Researcher: The target is a viral ribonuclease H: MLRCYTDASYDPRSRLSVIGWKIGQGEIQHELIYNTSINRAELQGMINLIMHLQEEHSNFIIFTDCENIVNKNRQREEIISRNFLTKNGKEIANSDLLREFFAICTENITIKHIQGHMAKHLMNDDNREFALVDKHVRRVLRQHLKSG

The starting design is a 73-residue minibinder: MRSFEERKKAYVDIFKFYLKNPELLDEFLDRAKKASPSQRKFFRSVLAEVYKETGNPEVKEKIKKALEELEEE

The predicted pose of the binder on its target:
Amino acid sequence: MLRCYTDASYDPRSRLSVIGWKIGQGEIQHELIYNTSINRAELQGMINLIMHLQEEHSNFIIFTDCENIVNKNRQREEIISRNFLTKNGKEIANSDLLREFFAICTENITIKHIQGHMAKHLMNDDNREFALVDKHVRRVLRQHLKSG
Amino acid sequence: MRSFEERKKAYVDIFKFYLKNPELLDEFLDRAKKASPSQRKFFRSVLAEVYKETGNPEVKEKIKKALEELEEE
């Protein structure tokens, strides 16, 4: 079981976001992208992480603090059965990325919610790893906003 | 549970949005180029099918170039 962590930091004024991820004991990676919302940035970060997984037959657990992703993944079968449409026949929010997420997130991948912004004395190992990714993406975003 | 072929069909259907939105297509192709070898193999299969179905010459050329880059792993 390989433990992975993803987070995003988003500035609504510039629409600049930093997505970050860590695969097992590897280095924290990041990418700068423009997005319309934090939920879209988080979903893009999740997809990007999965695209970097090299051992497709290995089992993965991916931690995110984005409740929207966790909820949509839980509702996967229902969303697919409704063809990603609302009652009014319109595409659900971020349906393009959500279709991609469901197509790439195979059964060997478990998505798990993790609480962000936890007090140090309450952190387990996963909380500490997630906090490192969170800190990294926030730092990178601040740096780019200063220079830009 | 989705098989390889079912996932491929789902991705081919996603291209309805990408073919109408050049920025989304560019973003997808950039992600695919950076993917792991196993994911790049999957995306080569997807893009080959989309290439056959796409009539827009500009989009078709982008897909052709992406296929060449994905083969260089």
């Amino acid at each position: 079981m390989l433990r992975c962590y993803t987070d995003a930091s988003y500035d609504p004024r510039s629409r600049l976001s930093v997505i970050g991820w860590k695969i097992g004991q590897g280095e924290i990676q990041h990418e700068l992208i423009y997005n319309t919302s934090i939920n879209r940035a988080e979903l893009q970060g999740m997809i990007n992480l999965i695209m970097h997984l090299q051992e497709e037959h290995s089992n993965f657990i991916i931690f995110t603090d984005c409740e929207n992703i966790v909820n949509k993944n839980r509702q996967r079968e229902e969303i697919i059965s409704r063809n990603f449409l609302t009652k009014n026949g319109k595409e659900i929010a971020n349906s393009d990325l959500l279709r991609e997420f469901f197509a790439i997130c195979t059964e060997n991948i478990t998505i798990k919610h993790i609480q962000g912004h936890m007090a140090k004395h309450l952190m387990n190992d996963d909380n500490r790893e997630f906090a490192l990714v969170d800190k990294h993406v926030r730092r990178v975003l601040r740096q780019h906003l200063k220079s830009g | 549970m989705r098989s390889f072929e079912e996932r491929k069909k789902a991705y081919v259907d996603i291209f309805k949005f990408y073919l109408k939105n050049p920025e989304l297509l560019d973003e997808f192709l950039d992600r695919a180029k950076k993917a792991s070898p196993s994911q790049r193999k999957f995306f080569r299969s997807v893009l080959a099918e989309v290439y056959k179905e796409t009539g827009n010459p500009e989009v078709k050329e982008k897909i052709k170039k992406a296929l060449e880059e994905l083969e260089e792993e």

How does it sit?

Modeller: All structures and outcomes here are computed predictions, plausible but unconfirmed by measurement. The binder's first helix lies against target Arg99, Glu100 and Ala103. From the second, binder Arg31 forms a salt bridge with that same glutamate, while the following loop and third helix cover target Met51. This design is our first reference.

Researcher: What happens with F17L, Y18I and A35S?

Modeller: In the first helix, Phe17 rests on target Glu91 and Arg99, and Tyr18 hydrogen-bonds to target Glu100. Loop residue Ala35 touches target Met51. The combination is predicted to be severely damaging, with no reliable pose. Losing two aromatic rings and a hydrogen bond may be responsible.

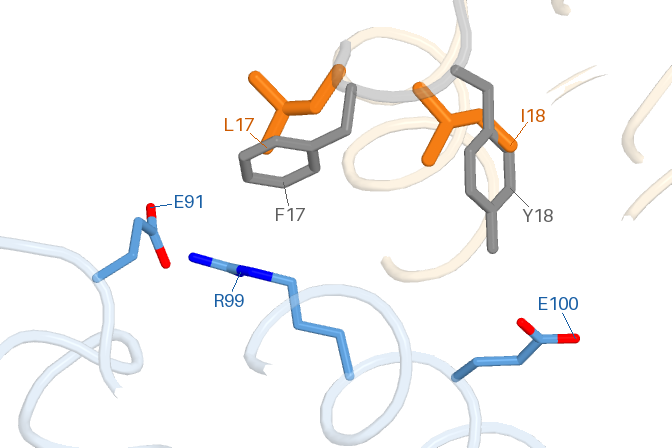
F17L and Y18I on the earlier pose, with old side chains gray, new ones orange, and target Glu91, Arg99 and Glu100 blue. The close-ups each come from a single predicted structure, whose polar contacts are dashed; some don't hold up in repeat predictions, and the text doesn't count them.

Researcher: And L24H, in the second helix?

Modeller: Leu24 only grazes target Arg40 and Asp96. Predicted affinity increases, and this becomes the reference. His24 packs against and hydrogen-bonds to target Asp96, suggesting that a polar ring suits this charged patch. The pose shifts, and binder Glu27 gains a salt bridge with target Arg40.

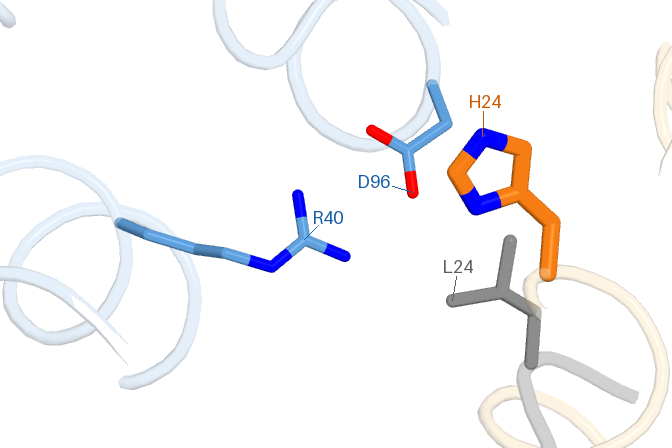
L24H beside target Arg40 and Asp96.

Researcher: What about Y18K with F28R?

Modeller: Tyr18 now lies against target Asp96 and Glu100, keeping its hydrogen bond, while second-helix Phe28 brushes the glutamate. The design comes out far behind in the prediction. It has no dependable pose, so positive charge alone apparently does not satisfy this acidic patch.

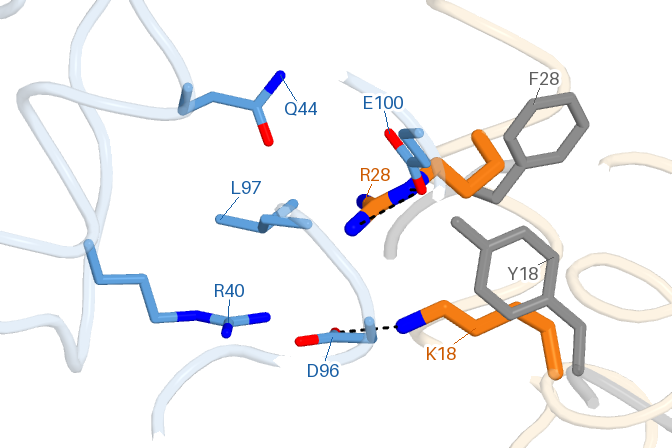
Y18K and F28R with target Arg40, Gln44, Asp96, Leu97 and Glu100.

Researcher: How do R7A and Y18M fare?

Modeller: First-helix Arg7 forms a salt bridge with target Glu55, and Tyr18 bonds to target Glu100. Predicted affinity decreases. In a shifted pose, Ala7 has no lasting contact, and Met18 touches the glutamate without a hydrogen bond. Either lost polar interaction could matter.

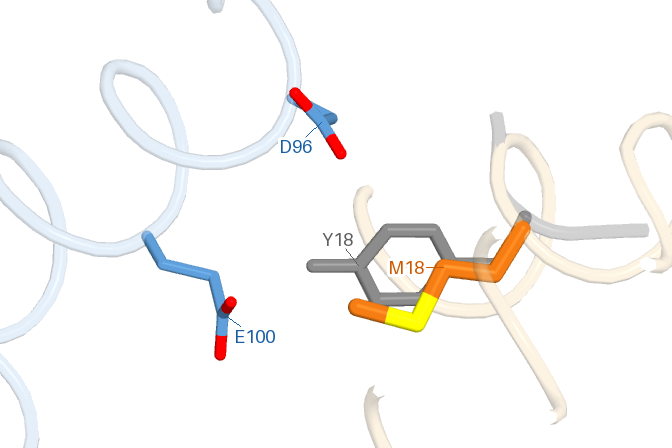
Y18M beside target Asp96 and Glu100.

Researcher: And Y18F, F28L and K34W together?

Modeller: Tyr18 and Phe28 sit as before, and second-helix Lys34 skims target Glu31 and Leu32. This is computed to be strongly unfavorable, with no trustworthy pose. Phenylalanine lacks the hydroxyl that bonds to target Glu100, a plausible cause, though the other edits may contribute.

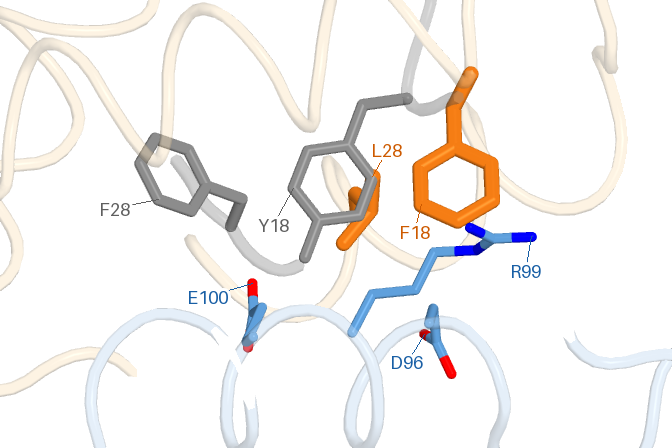
Y18F and F28L with target Asp96, Arg99 and Glu100.

Researcher: What does Q39K do in the third helix?

Modeller: Gln39 touches target Met51 and His52, hydrogen-bonding to the latter. The edit is predicted to be tolerated, with no clear gain, so the reference stays. Lys39 bonds to target Asn48 instead, perhaps an even trade.

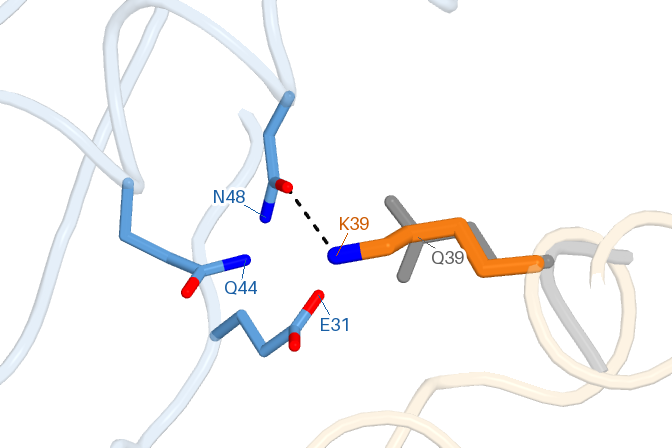
Q39K with target Glu31, Gln44 and Asn48.

Researcher: What about I14Y with Y18N?

Modeller: First-helix Ile14 packs against target Arg99 and Glu100, one turn from binder Tyr18 and its bond to that glutamate. The design underperforms badly in silico and has no convincing pose. Asparagine may be too short to replace tyrosine, and a ring at position 14 may crowd the interface.

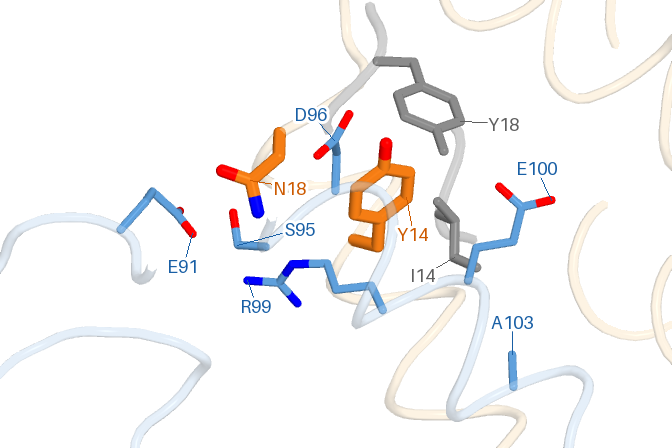
I14Y and Y18N with target residues including Asp96, Arg99 and Glu100.

Researcher: And M1L, R7H and F43M?

Modeller: Terminal Met1 touches target His57, Arg7 pairs with target Glu55, and third-helix Phe43 rests on target Met51. The set comes out behind in the prediction. Leu1 moves to target Glu107 and His7 to target Ala103 and Thr106, while Met43 keeps its partner. The shifted pose lacks both Arg7's salt bridge and binder Tyr11's hydrogen bond to target Glu100, which may explain the decline.

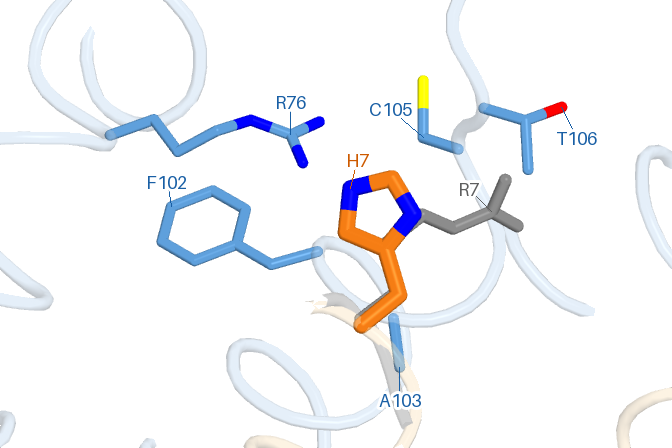
R7H with target residues including Ala103 and Thr106.

Researcher: What does M1Q do alone?

Modeller: It replaces the side chain lying against target His57, and predicted affinity decreases. Gln1 contacts target Glu107, with a backbone hydrogen bond, but binder Phe17 and His24 stop packing against target Asp96. Those distant losses may outweigh the new bond.

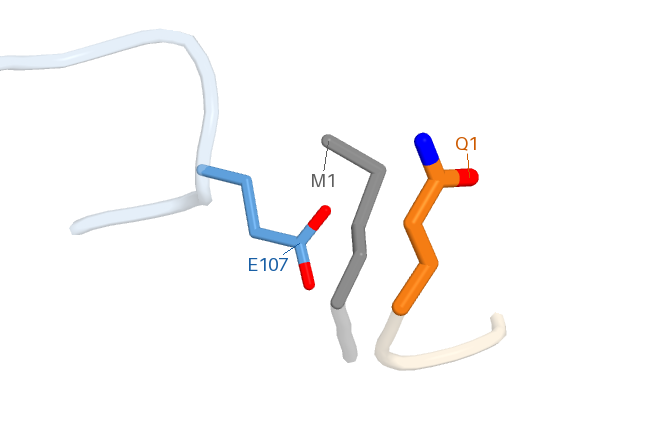
M1Q beside target Glu107.

Researcher: How about Y11K, in the first helix?

Modeller: Tyr11 hydrogen-bonds to target Glu100 and packs against it and Ile104. The edit is predicted to be damaging. Lys11 finds no stable partner, the pose shifts, and binder His24 loses target Asp96. The ring probably helps hold the binder in register.

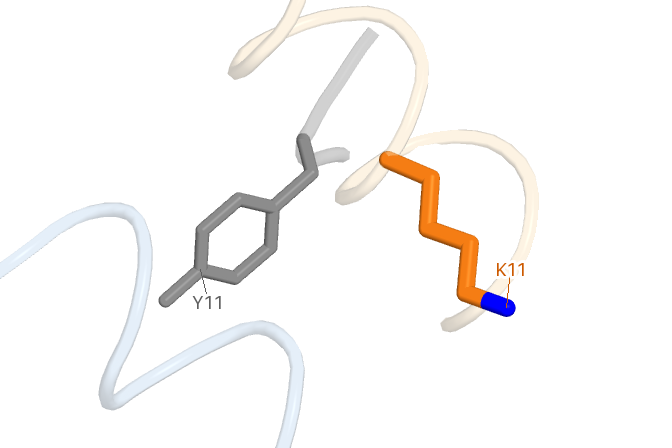
Y11K, with no target residue near enough to draw.

Researcher: And Y11R?

Modeller: The same contacts with target Glu100 and Ile104 are at stake. This design also underperforms in silico. Arg11 bonds to the backbone of target Ala103, and binder His24 again loses target Asp96 as the pose moves. Neither flexible cation seems able to reproduce tyrosine's packing and bonding.

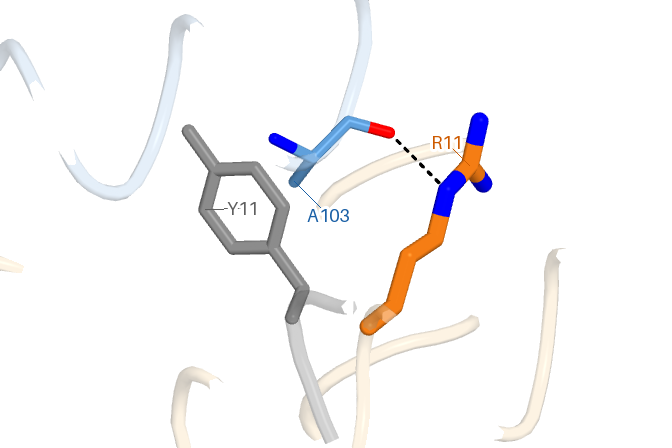
Y11R beside target Ala103.

Researcher: What about A10S with F42Y?

Modeller: First-helix Ala10 lightly touches target Ala103, and third-helix Phe42 lies on target Met51. Predicted affinity decreases sharply, leaving no reliable pose. Both edits add hydroxyls facing nonpolar side chains, where burial could be costly, but their effects cannot be separated.

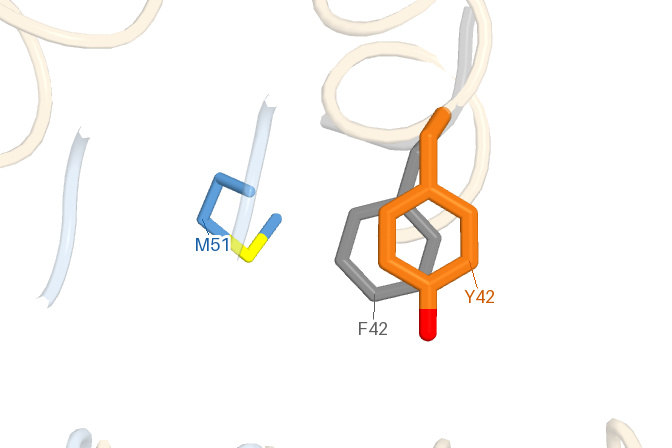
F42Y on the earlier pose, beside target Met51.

Researcher: And A10L with K34R?

Modeller: Both old contacts are marginal, Ala10 with target Ala103 and Lys34 with target Glu31 and Leu32. The design comes out far ahead in the prediction and becomes the reference. Leu10 still only grazes its partner, while Arg34 hydrogen-bonds to the backbone of target Leu32. Binder Tyr18 gains packing against target Leu97, and binder Lys20 and Glu23 form salt bridges with target Glu91 and Arg15, respectively. The benefit may come from this wider set of contacts, and neither edit can be credited alone.

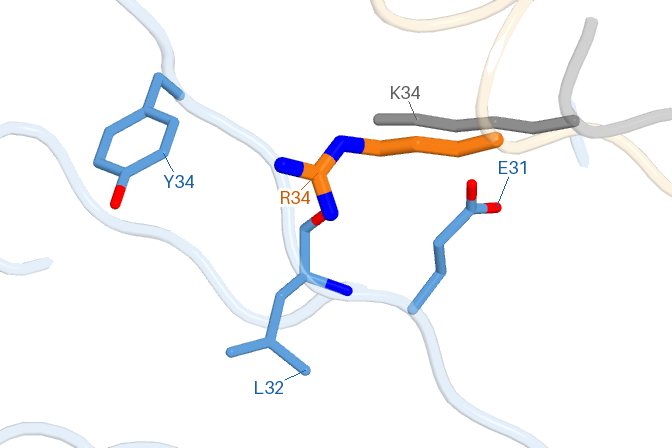
K34R with target Glu31, Leu32 and Tyr34.

Researcher: What follows from D13G, I14M and E58K?

Modeller: Ile14 rests on target Arg99 and Glu100, whereas its neighbour Asp13 and fourth-helix Glu58 have no persistent target contact. The set is predicted to be advantageous and becomes the reference. Met14 keeps the same partners, Gly13 and Lys58 gain none, and binder Arg31 stops packing against target Gln44. These contacts do not explain the improvement.

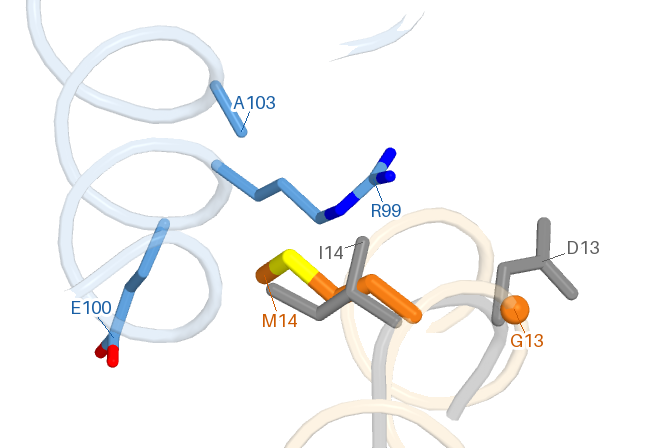
I14M and D13G with target Arg99, Glu100 and Ala103.

Researcher: How about E23Q, in the second helix?

Modeller: In this reference, Glu23 no longer holds a steady target contact. Predicted affinity is essentially unchanged, and the edit is not kept. Gln23 bonds to the backbone of target Asn35, perhaps gaining little over bonding to water.

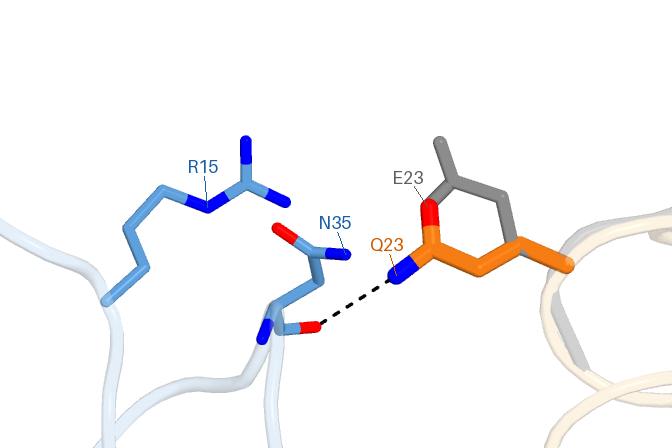
E23Q with target Arg15 and Asn35.

Researcher: And H24L, R34K and K58E?

Modeller: These restore starting residues. His24 touches target Arg40 and bonds to target Asp96, Arg34 now only skims target Glu31 and Leu32, and Lys58 has no regular partner. The reversal is computed to be strongly unfavorable. The pose shifts, Leu24 and Lys34 make only glancing contacts, and Glu58 makes no steady one. Losing histidine's bond probably contributes, given its earlier effect alone.

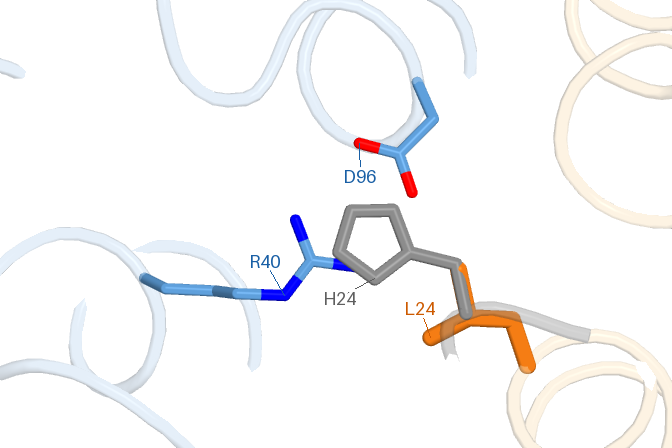
H24L beside target Arg40 and Asp96.

Researcher: Which design is best overall?

Modeller: The one carrying A10L, D13G, I14M, L24H, K34R and E58K, which far outperforms the start in silico and has a confidently predicted interface: MRSFEERKKLYVGMFKFYLKNPEHLDEFLDRAKRASPSQRKFFRSVLAEVYKETGNPKVKEKIKKALEELEEE

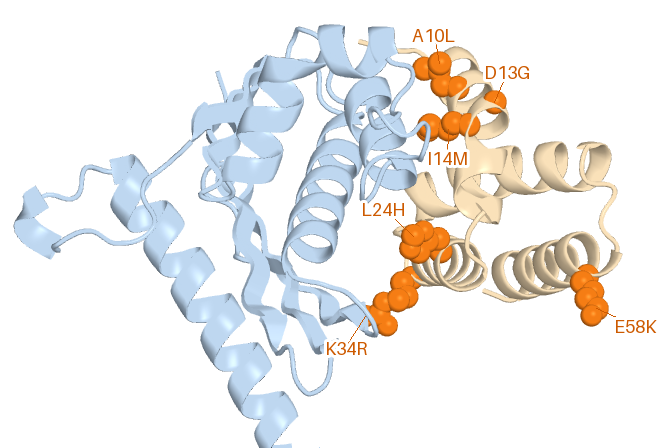
The final complex, with the target pale blue, the binder pale orange and side chains that differ from the start as orange spheres.

Researcher: What does this target want from a binder?

Modeller: The predictions favor rings that both pack and hydrogen-bond along its acidic helix: binder Tyr11 and Tyr18 at target Glu100, and binder His24 at target Asp96. Single edits support positions 11 and 24, while Tyr18 only changes alongside other residues.

Around them, the favored design places nonpolar Leu10, Met14 and Phe17 along that helix, and Phe42 and Phe43 over target Met51. Binder Lys20, Glu27 and Arg31 form salt bridges with target Glu91, Arg40 and Glu100, respectively. Leu10 with Arg34 is favored as a pair, and Gly13, Met14 and Lys58 as a group, while positions 23 and 39 each tolerate another polar side chain.

The predictions argue against trading the tyrosines for positive charges merely because the target patch is acidic. They also disfavor glutamine at position 1 and, less certainly, removing Arg7 or adding hydroxyls at positions 10 and 42.